# Varying a nanobody against a BrnT family toxin

A leucine on a strand of the target, a bacterial BrnT family toxin, met the starting nanobody in two ways: its backbone hydrogen-bonded to the third binding loop, CDR3, while its side chain lay against that loop's phenylalanine and proline. All structures and binding outcomes here were computed, and none was measured.

Target: MPYKVKHGISFEEAQTVFYDNNALLIADPEHSNKNDNRFVMLGLSFNLRLLVVCHCYREGDIIRIISARKATKTEGKQYGGQL

Starting nanobody: EVQLVESGGGLVQPGGSLRLSCAASGFTFSSYAMSWVRQAPGKGLEWIGFINTGGNTSYNPSLKSLVTISRDNSKNTLYLQMNSLRAEDTATYYCAKGGFIFLGGDNPAMPGYWGQGTTVTVSS

Numbering runs sequentially along each chain, without an antibody scheme, making that leucine target Leu25. Residues are the nanobody's unless marked as the target's. Each candidate was built on and compared with the incumbent, the best design so far.

Candidate 1. In CDR3, glycine took the place of Phe100, which lay against target Leu25, and valine that of Phe102, which touched target Ala27. The predicted effect was strongly unfavorable. No reliable complex emerged. Glycine plausibly removed hydrophobic contact and loosened the loop, but neither mutation was tested alone.

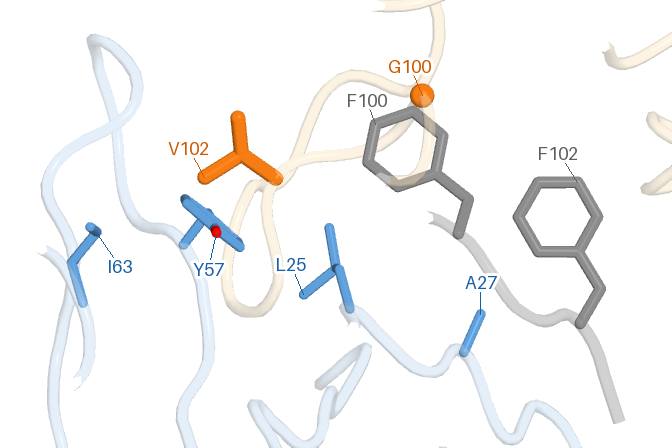
Glycine and valine in place of Phe100 and Phe102, laid onto the earlier pose, with old side chains gray, new ones orange, and target Leu25, Ala27, Tyr57 and Ile63 blue. The close-ups each come from a single predicted structure, whose polar contacts are dashed; the description keeps to bonds found in a majority of the models.

Candidate 2. This had tyrosine in place of Ala33 in CDR1 and leucine in place of Ile101. Ala33 shared a backbone hydrogen bond with target Asn21; Ile101 paired with target Leu25 and Ala27 and touched target Ile26 and Gln78. The variant was expected to bind far less tightly than the incumbent. Its position was uncertain, though added bulk or altered branching could have disturbed the backbone pairing.

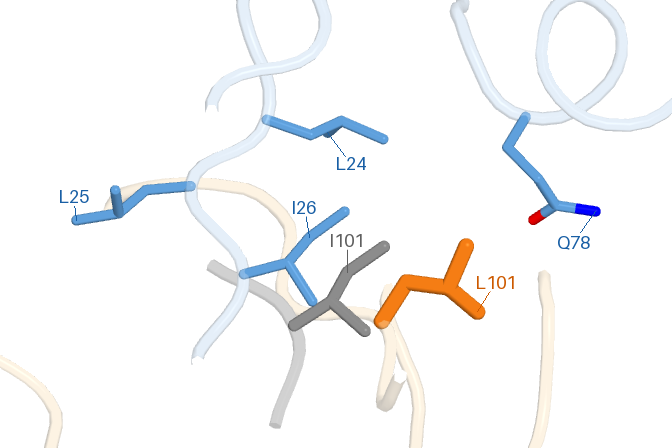
Leucine in place of Ile101, with target Leu24, Leu25, Ile26 and Gln78.

Candidate 3. Valine replaced Phe50, which rested on target Leu24 from CDR2, and asparagine replaced Gly99, a backbone partner of target Leu25. With both in place, predicted binding fell sharply. No dependable arrangement was found. Valine may have been too short, or asparagine too large for glycine's space.

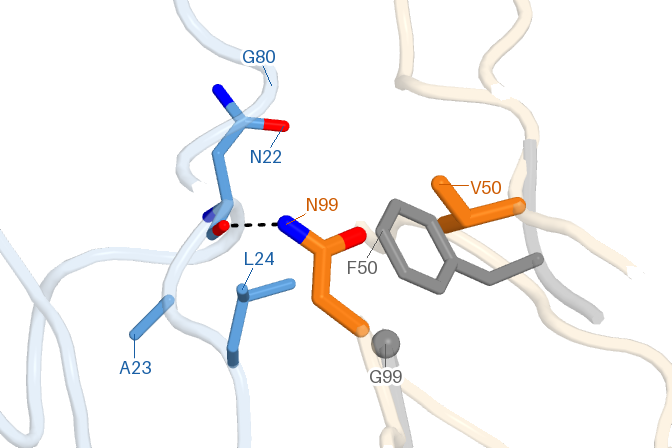
Valine and asparagine in place of Phe50 and Gly99, with target Asn22, Ala23, Leu24 and Gly80.

Candidate 4. Asparagine went in place of Ser58, a CDR2 residue without a lasting contact, and valine in place of Phe102, beside target Ala27. The prediction was strongly favorable, and this became the incumbent. Asn58 hydrogen-bonded to the backbone of target Gln78, while Val102 made no consistent contact. The amide's longer reach may have helped, although the two contributions were not separated.

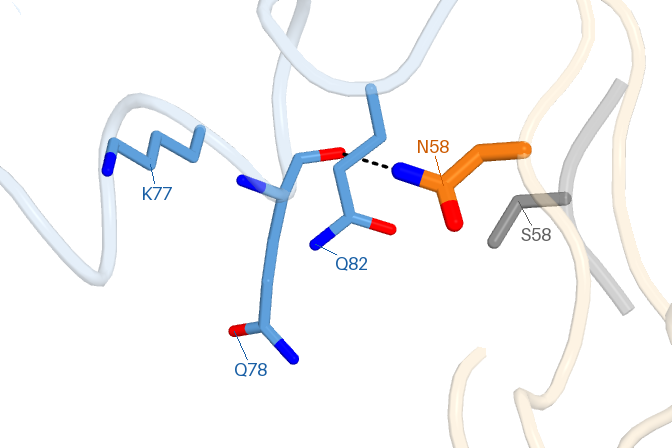
Asparagine in place of Ser58, with target Lys77, Gln78 and Gln82.

Candidate 5. This carried valine in place of Thr53, which hydrogen-bonded to target Asn22, and arginine in place of Leu103, which touched target Ile26. It was predicted to bind less tightly than the incumbent. Valine, lacking threonine's hydroxyl, kept the packing and backbone bond but lost the side-chain bond. Arg103 touched target Ile26 and paired with target Ala27, while Asn58 lost its bond. The missing hydrogen bonds offered a possible explanation.

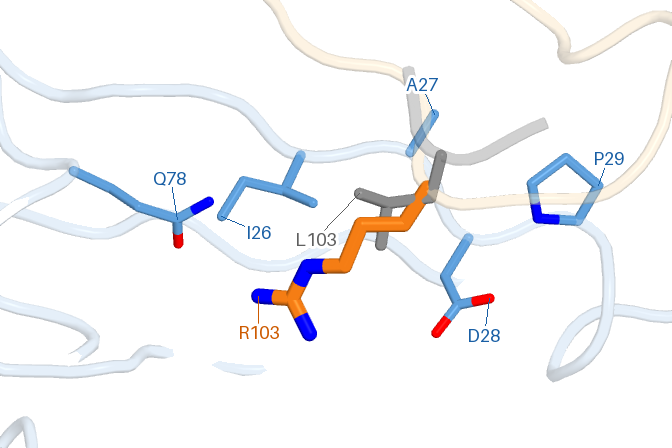
Arginine in place of Leu103, with target Ile26, Ala27 and Asp28.

Candidate 6. Asparagine replaced Tyr32, which leaned on target Asn21, and tyrosine replaced Asp106, which grazed target Pro29. With these in place, modelled binding fell. Both contacts persisted, but Asn58 lost its bond and Pro108 left target Asn37, suggesting an indirect shift in fit.

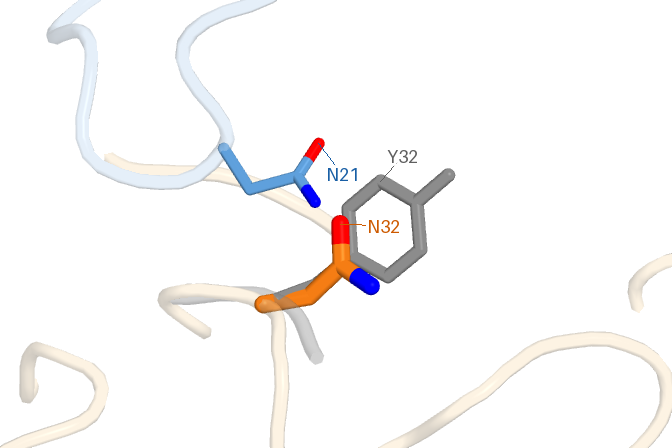
Asparagine in place of Tyr32, with target Asn21.

Candidate 7. Arginine stood in place of Phe50, the partner of target Leu24, and isoleucine in place of Asn56, which had no stable contact. The computed effect was strongly unfavorable. The nanobody could not be placed with confidence; putting a charge against leucine was one possible cause.

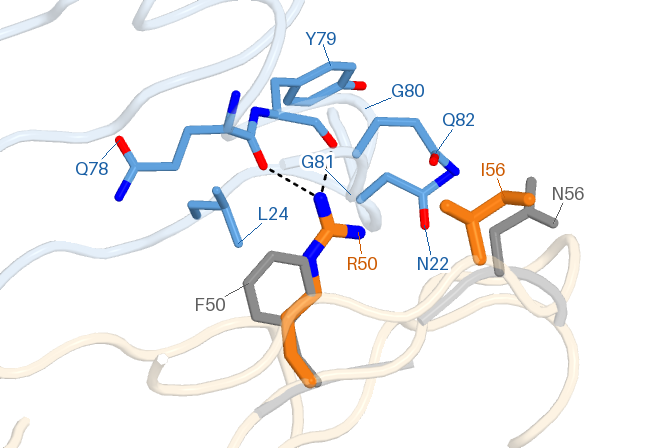
Arginine and isoleucine in place of Phe50 and Asn56, with target Leu24, Gly80 and Gly81.

Candidate 8. The only mutation was leucine in place of Ser31, whose backbone hydrogen-bonded to target Asn21 from CDR1. The variant was expected to bind less tightly than the incumbent. The bond survived, so the contacts did not explain the decline.

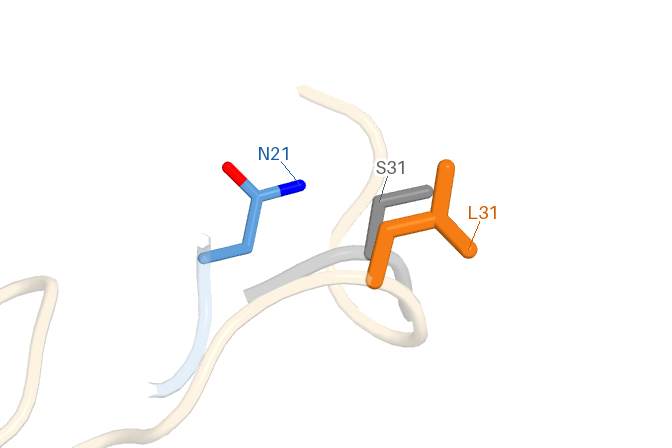
Leucine in place of Ser31, with target Asn21.

Candidate 9. Arginine in place of Phe50 came alone, removing the ring beside target Leu24. Predicted binding fell steeply, and no trustworthy complex formed. This mutation was therefore sufficient for a large loss, probably because a flexible, charged chain substituted poorly for a flat hydrophobic surface.

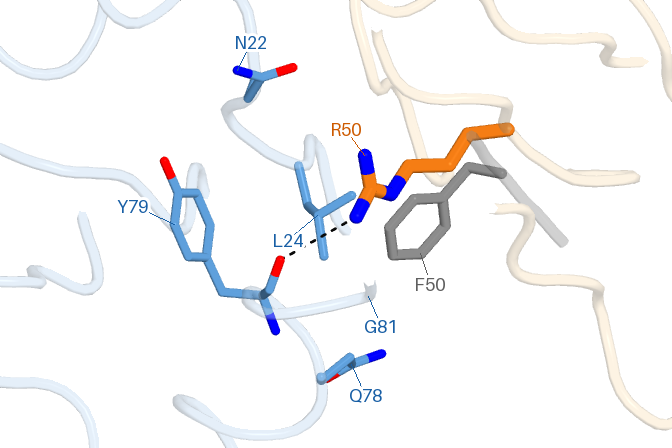
Arginine in place of Phe50, with target Asn22, Leu24, Gln78 and Tyr79.

Candidate 10. Tyrosine took the place of Phe50, next to target Leu24, and serine that of Pro111, which nestled against target Leu25, Phe39 and Tyr57. The prediction was strongly unfavorable, and the geometry unresolved. Burying tyrosine's hydroxyl or losing proline's rigid, nonpolar ring could each have been costly.

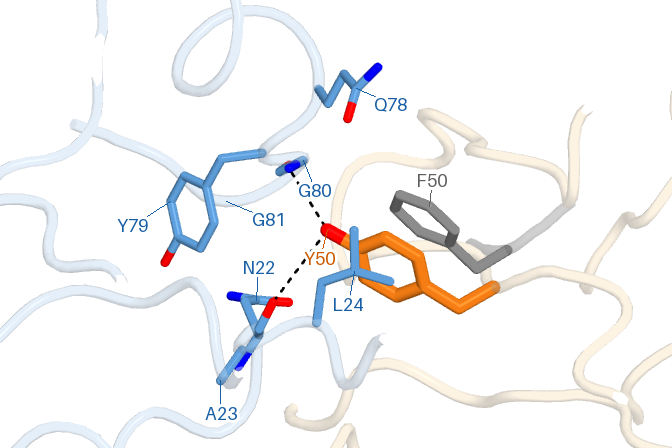
Tyrosine in place of Phe50, with target Asn22, Ala23, Leu24 and Tyr79.

Candidate 11. This combined arginine in place of Phe50 with glycine in place of Phe100, the rings on target Leu24 and Leu25 respectively. It was predicted to bind far less tightly than the incumbent. No convincing pose appeared. Since the arginine alone had done likewise, glycine's share remained unknown.

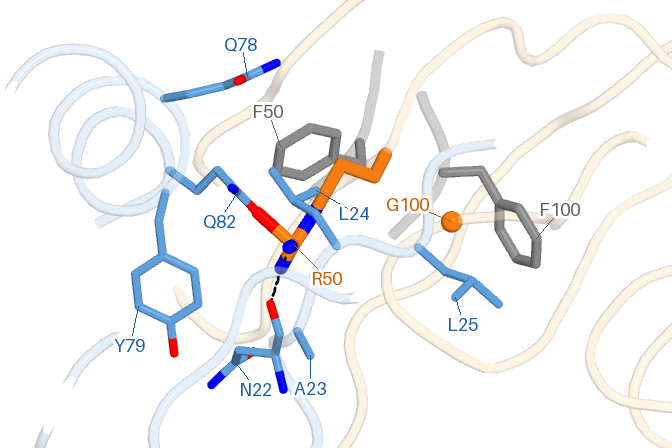
Arginine and glycine in place of Phe50 and Phe100, with target Leu24 and Leu25.

Candidate 12. Tryptophan replaced Phe100, on target Leu25, and leucine replaced Ile101, which paired with the target strand and touched its Ile26. With both in place, computed binding dropped sharply. Those contacts remained and Leu101 also reached target Leu24, but Asn58 lost its bond. Shape may have mattered beyond hydrophobicity: tryptophan is bulkier than phenylalanine, and leucine favors strands less than isoleucine does.

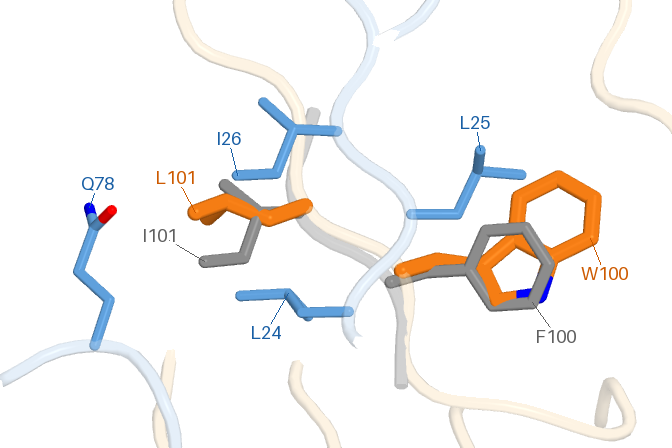
Tryptophan and leucine in place of Phe100 and Ile101, with target Leu24, Leu25 and Ile26.

Candidate 13. Arginine in place of Phe50, on target Leu24, accompanied glycine in place of Asn56, which lacked a regular partner. The modelled effect was strongly unfavorable. Arg50 touched target Leu24 and hydrogen-bonded to the backbones of target Gln78 and Tyr79, while Gly56 brushed the target's tail. Met110 gained target Leu25, and Pro108 lost target Asn37. The new bonds perhaps could not repay the cost of drawing a charge out of water.

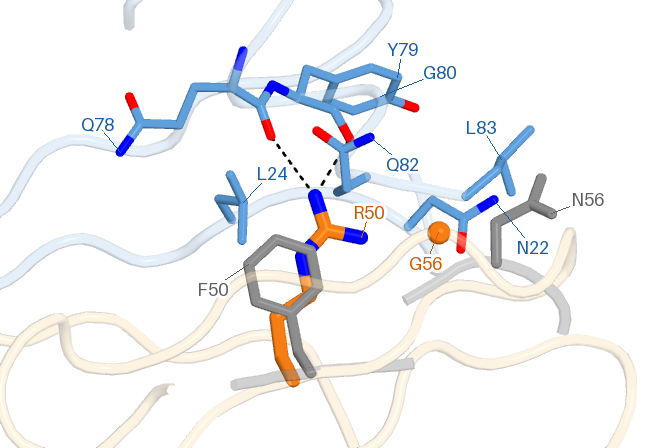
Arginine and glycine in place of Phe50 and Asn56, with target Leu24, Gln78, Tyr79 and Gly80.

Candidate 14. Glycine replaced Asn58, bonded to target Gln78, and threonine replaced Ile101, which lay along the target strand against its Ile26. The variant was expected to bind much less tightly than the incumbent. Its contacts could not be assigned reliably. Losing the amide, making position 101 smaller and more polar, or both might have been responsible.

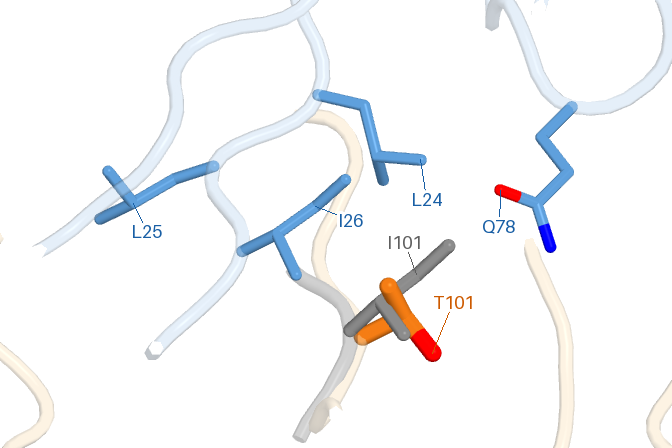
Threonine in place of Ile101, with target Leu24, Leu25, Ile26 and Gln78.

Candidate 15. Glutamate alone took the place of Asn58, which bonded to the backbone of target Gln78. With it in place, predicted binding fell. Glu58 held no lasting contact, although Ile101 now touched target Gln78. Asparagine can donate a hydrogen bond to a backbone carbonyl and charged glutamate cannot, which probably explained the difference.

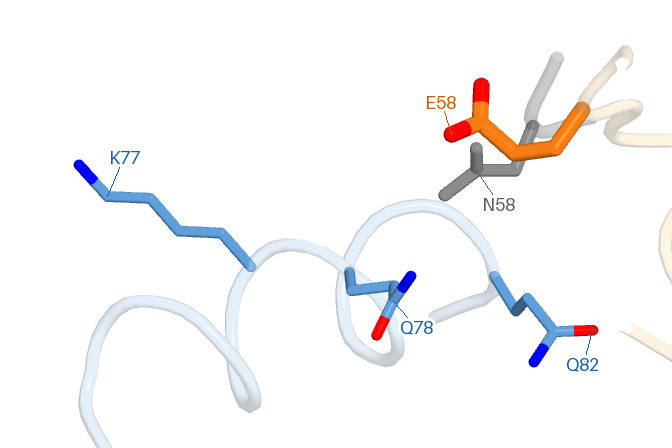
Glutamate in place of Asn58, with target Lys77, Gln78 and Gln82.

Candidate 16. This had glutamine in place of Asn56, which made no persistent contact, and glycine in place of Asp106, which skimmed target Pro29. The prediction was favorable, and both mutations were carried forward. Gln56 and Gly106 only brushed target Gly80 and Pro29 respectively, while Pro108 left target Asn37 and Met110 left target Phe39. These contacts did not account for the gain.

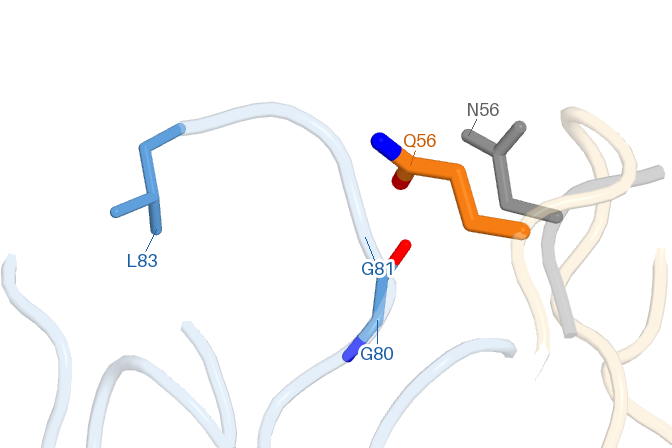
Glutamine in place of Asn56, with target Gly80, Gly81 and Leu83.

Candidate 17. The new incumbent received arginine in place of Phe50, still resting on target Leu24. The variant was predicted to bind far less tightly. Arg50 kept that contact and bonded to the backbone of target Tyr79, Gln56 bonded to that of target Gly80, and Ile101 reached target Leu24. Again, extra contacts apparently could not offset exchanging the ring for a charge.

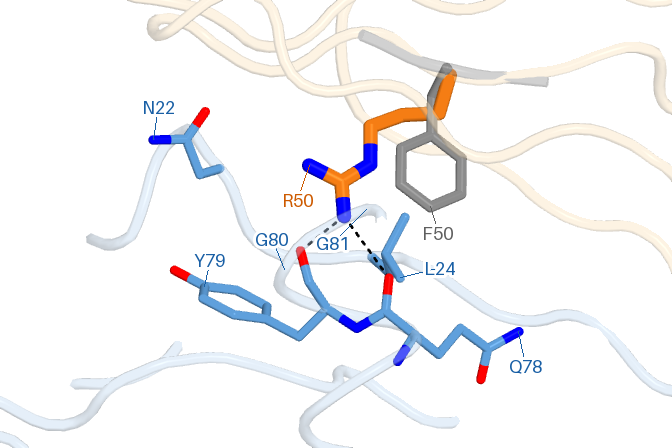
Arginine in place of Phe50, with target Leu24, Tyr79 and Gly80.

Candidate 18. Proline replaced Gly104, a CDR3 residue with no sustained target contact. With proline in place, predicted binding rose, giving a new incumbent. Pro104 lightly touched target Pro29 and Glu30, Pro108 traded target Ala27 for target Phe39, and Leu103 left target Ile26. Proline restricts backbone motion and may have held the loop nearer its bound shape.

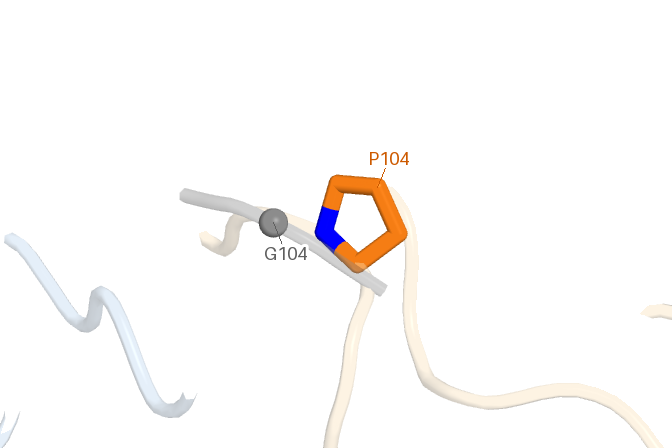
Proline in place of Gly104, with no target residue near enough to draw.

Candidate 18 was the best overall, predicted to bind far better than the start, with a confidently modelled interface. It carried glutamine in place of Asn56, asparagine in place of Ser58, valine in place of Phe102, proline in place of Gly104 and glycine in place of Asp106.

Final nanobody: EVQLVESGGGLVQPGGSLRLSCAASGFTFSSYAMSWVRQAPGKGLEWIGFINTGGQTNYNPSLKSLVTISRDNSKNTLYLQMNSLRAEDTATYYCAKGGFIVLPGGNPAMPGYWGQGTTVTVSS

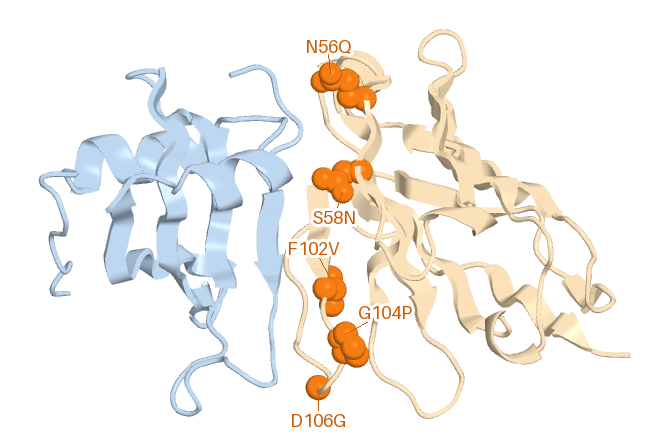
The final complex, with the target pale blue, the nanobody pale orange, and side chains differing from the start as orange spheres.

Against this target, the predictions favored a CDR3 that paired with the strand, joining the backbones of Gly99, Ile101 and Leu103 to target Leu25 and Ala27. Nonpolar side chains surrounded that pairing: Phe50 on target Leu24, Phe100 on target Leu25, Ile101 on target Ile26, and Pro108, Met110 and Pro111 around target Phe39. The evidence was clearest for Phe50, since positions 99 to 101, 103 and 111 changed only in double mutants, and 108 and 110 never changed.

Around this core, the predictions favored neutral hydrogen-bonding side chains, with Thr53 at target Asn22 and Asn58 at the backbone of target Gln78. They also preferred serine to leucine at 31, where CDR1 held target Asn21, and proline to glycine at 104. They argued against arginine at 50 and glutamate at 58 and, less directly, against reshaping the side chains along the paired strand, even when the replacement added contacts.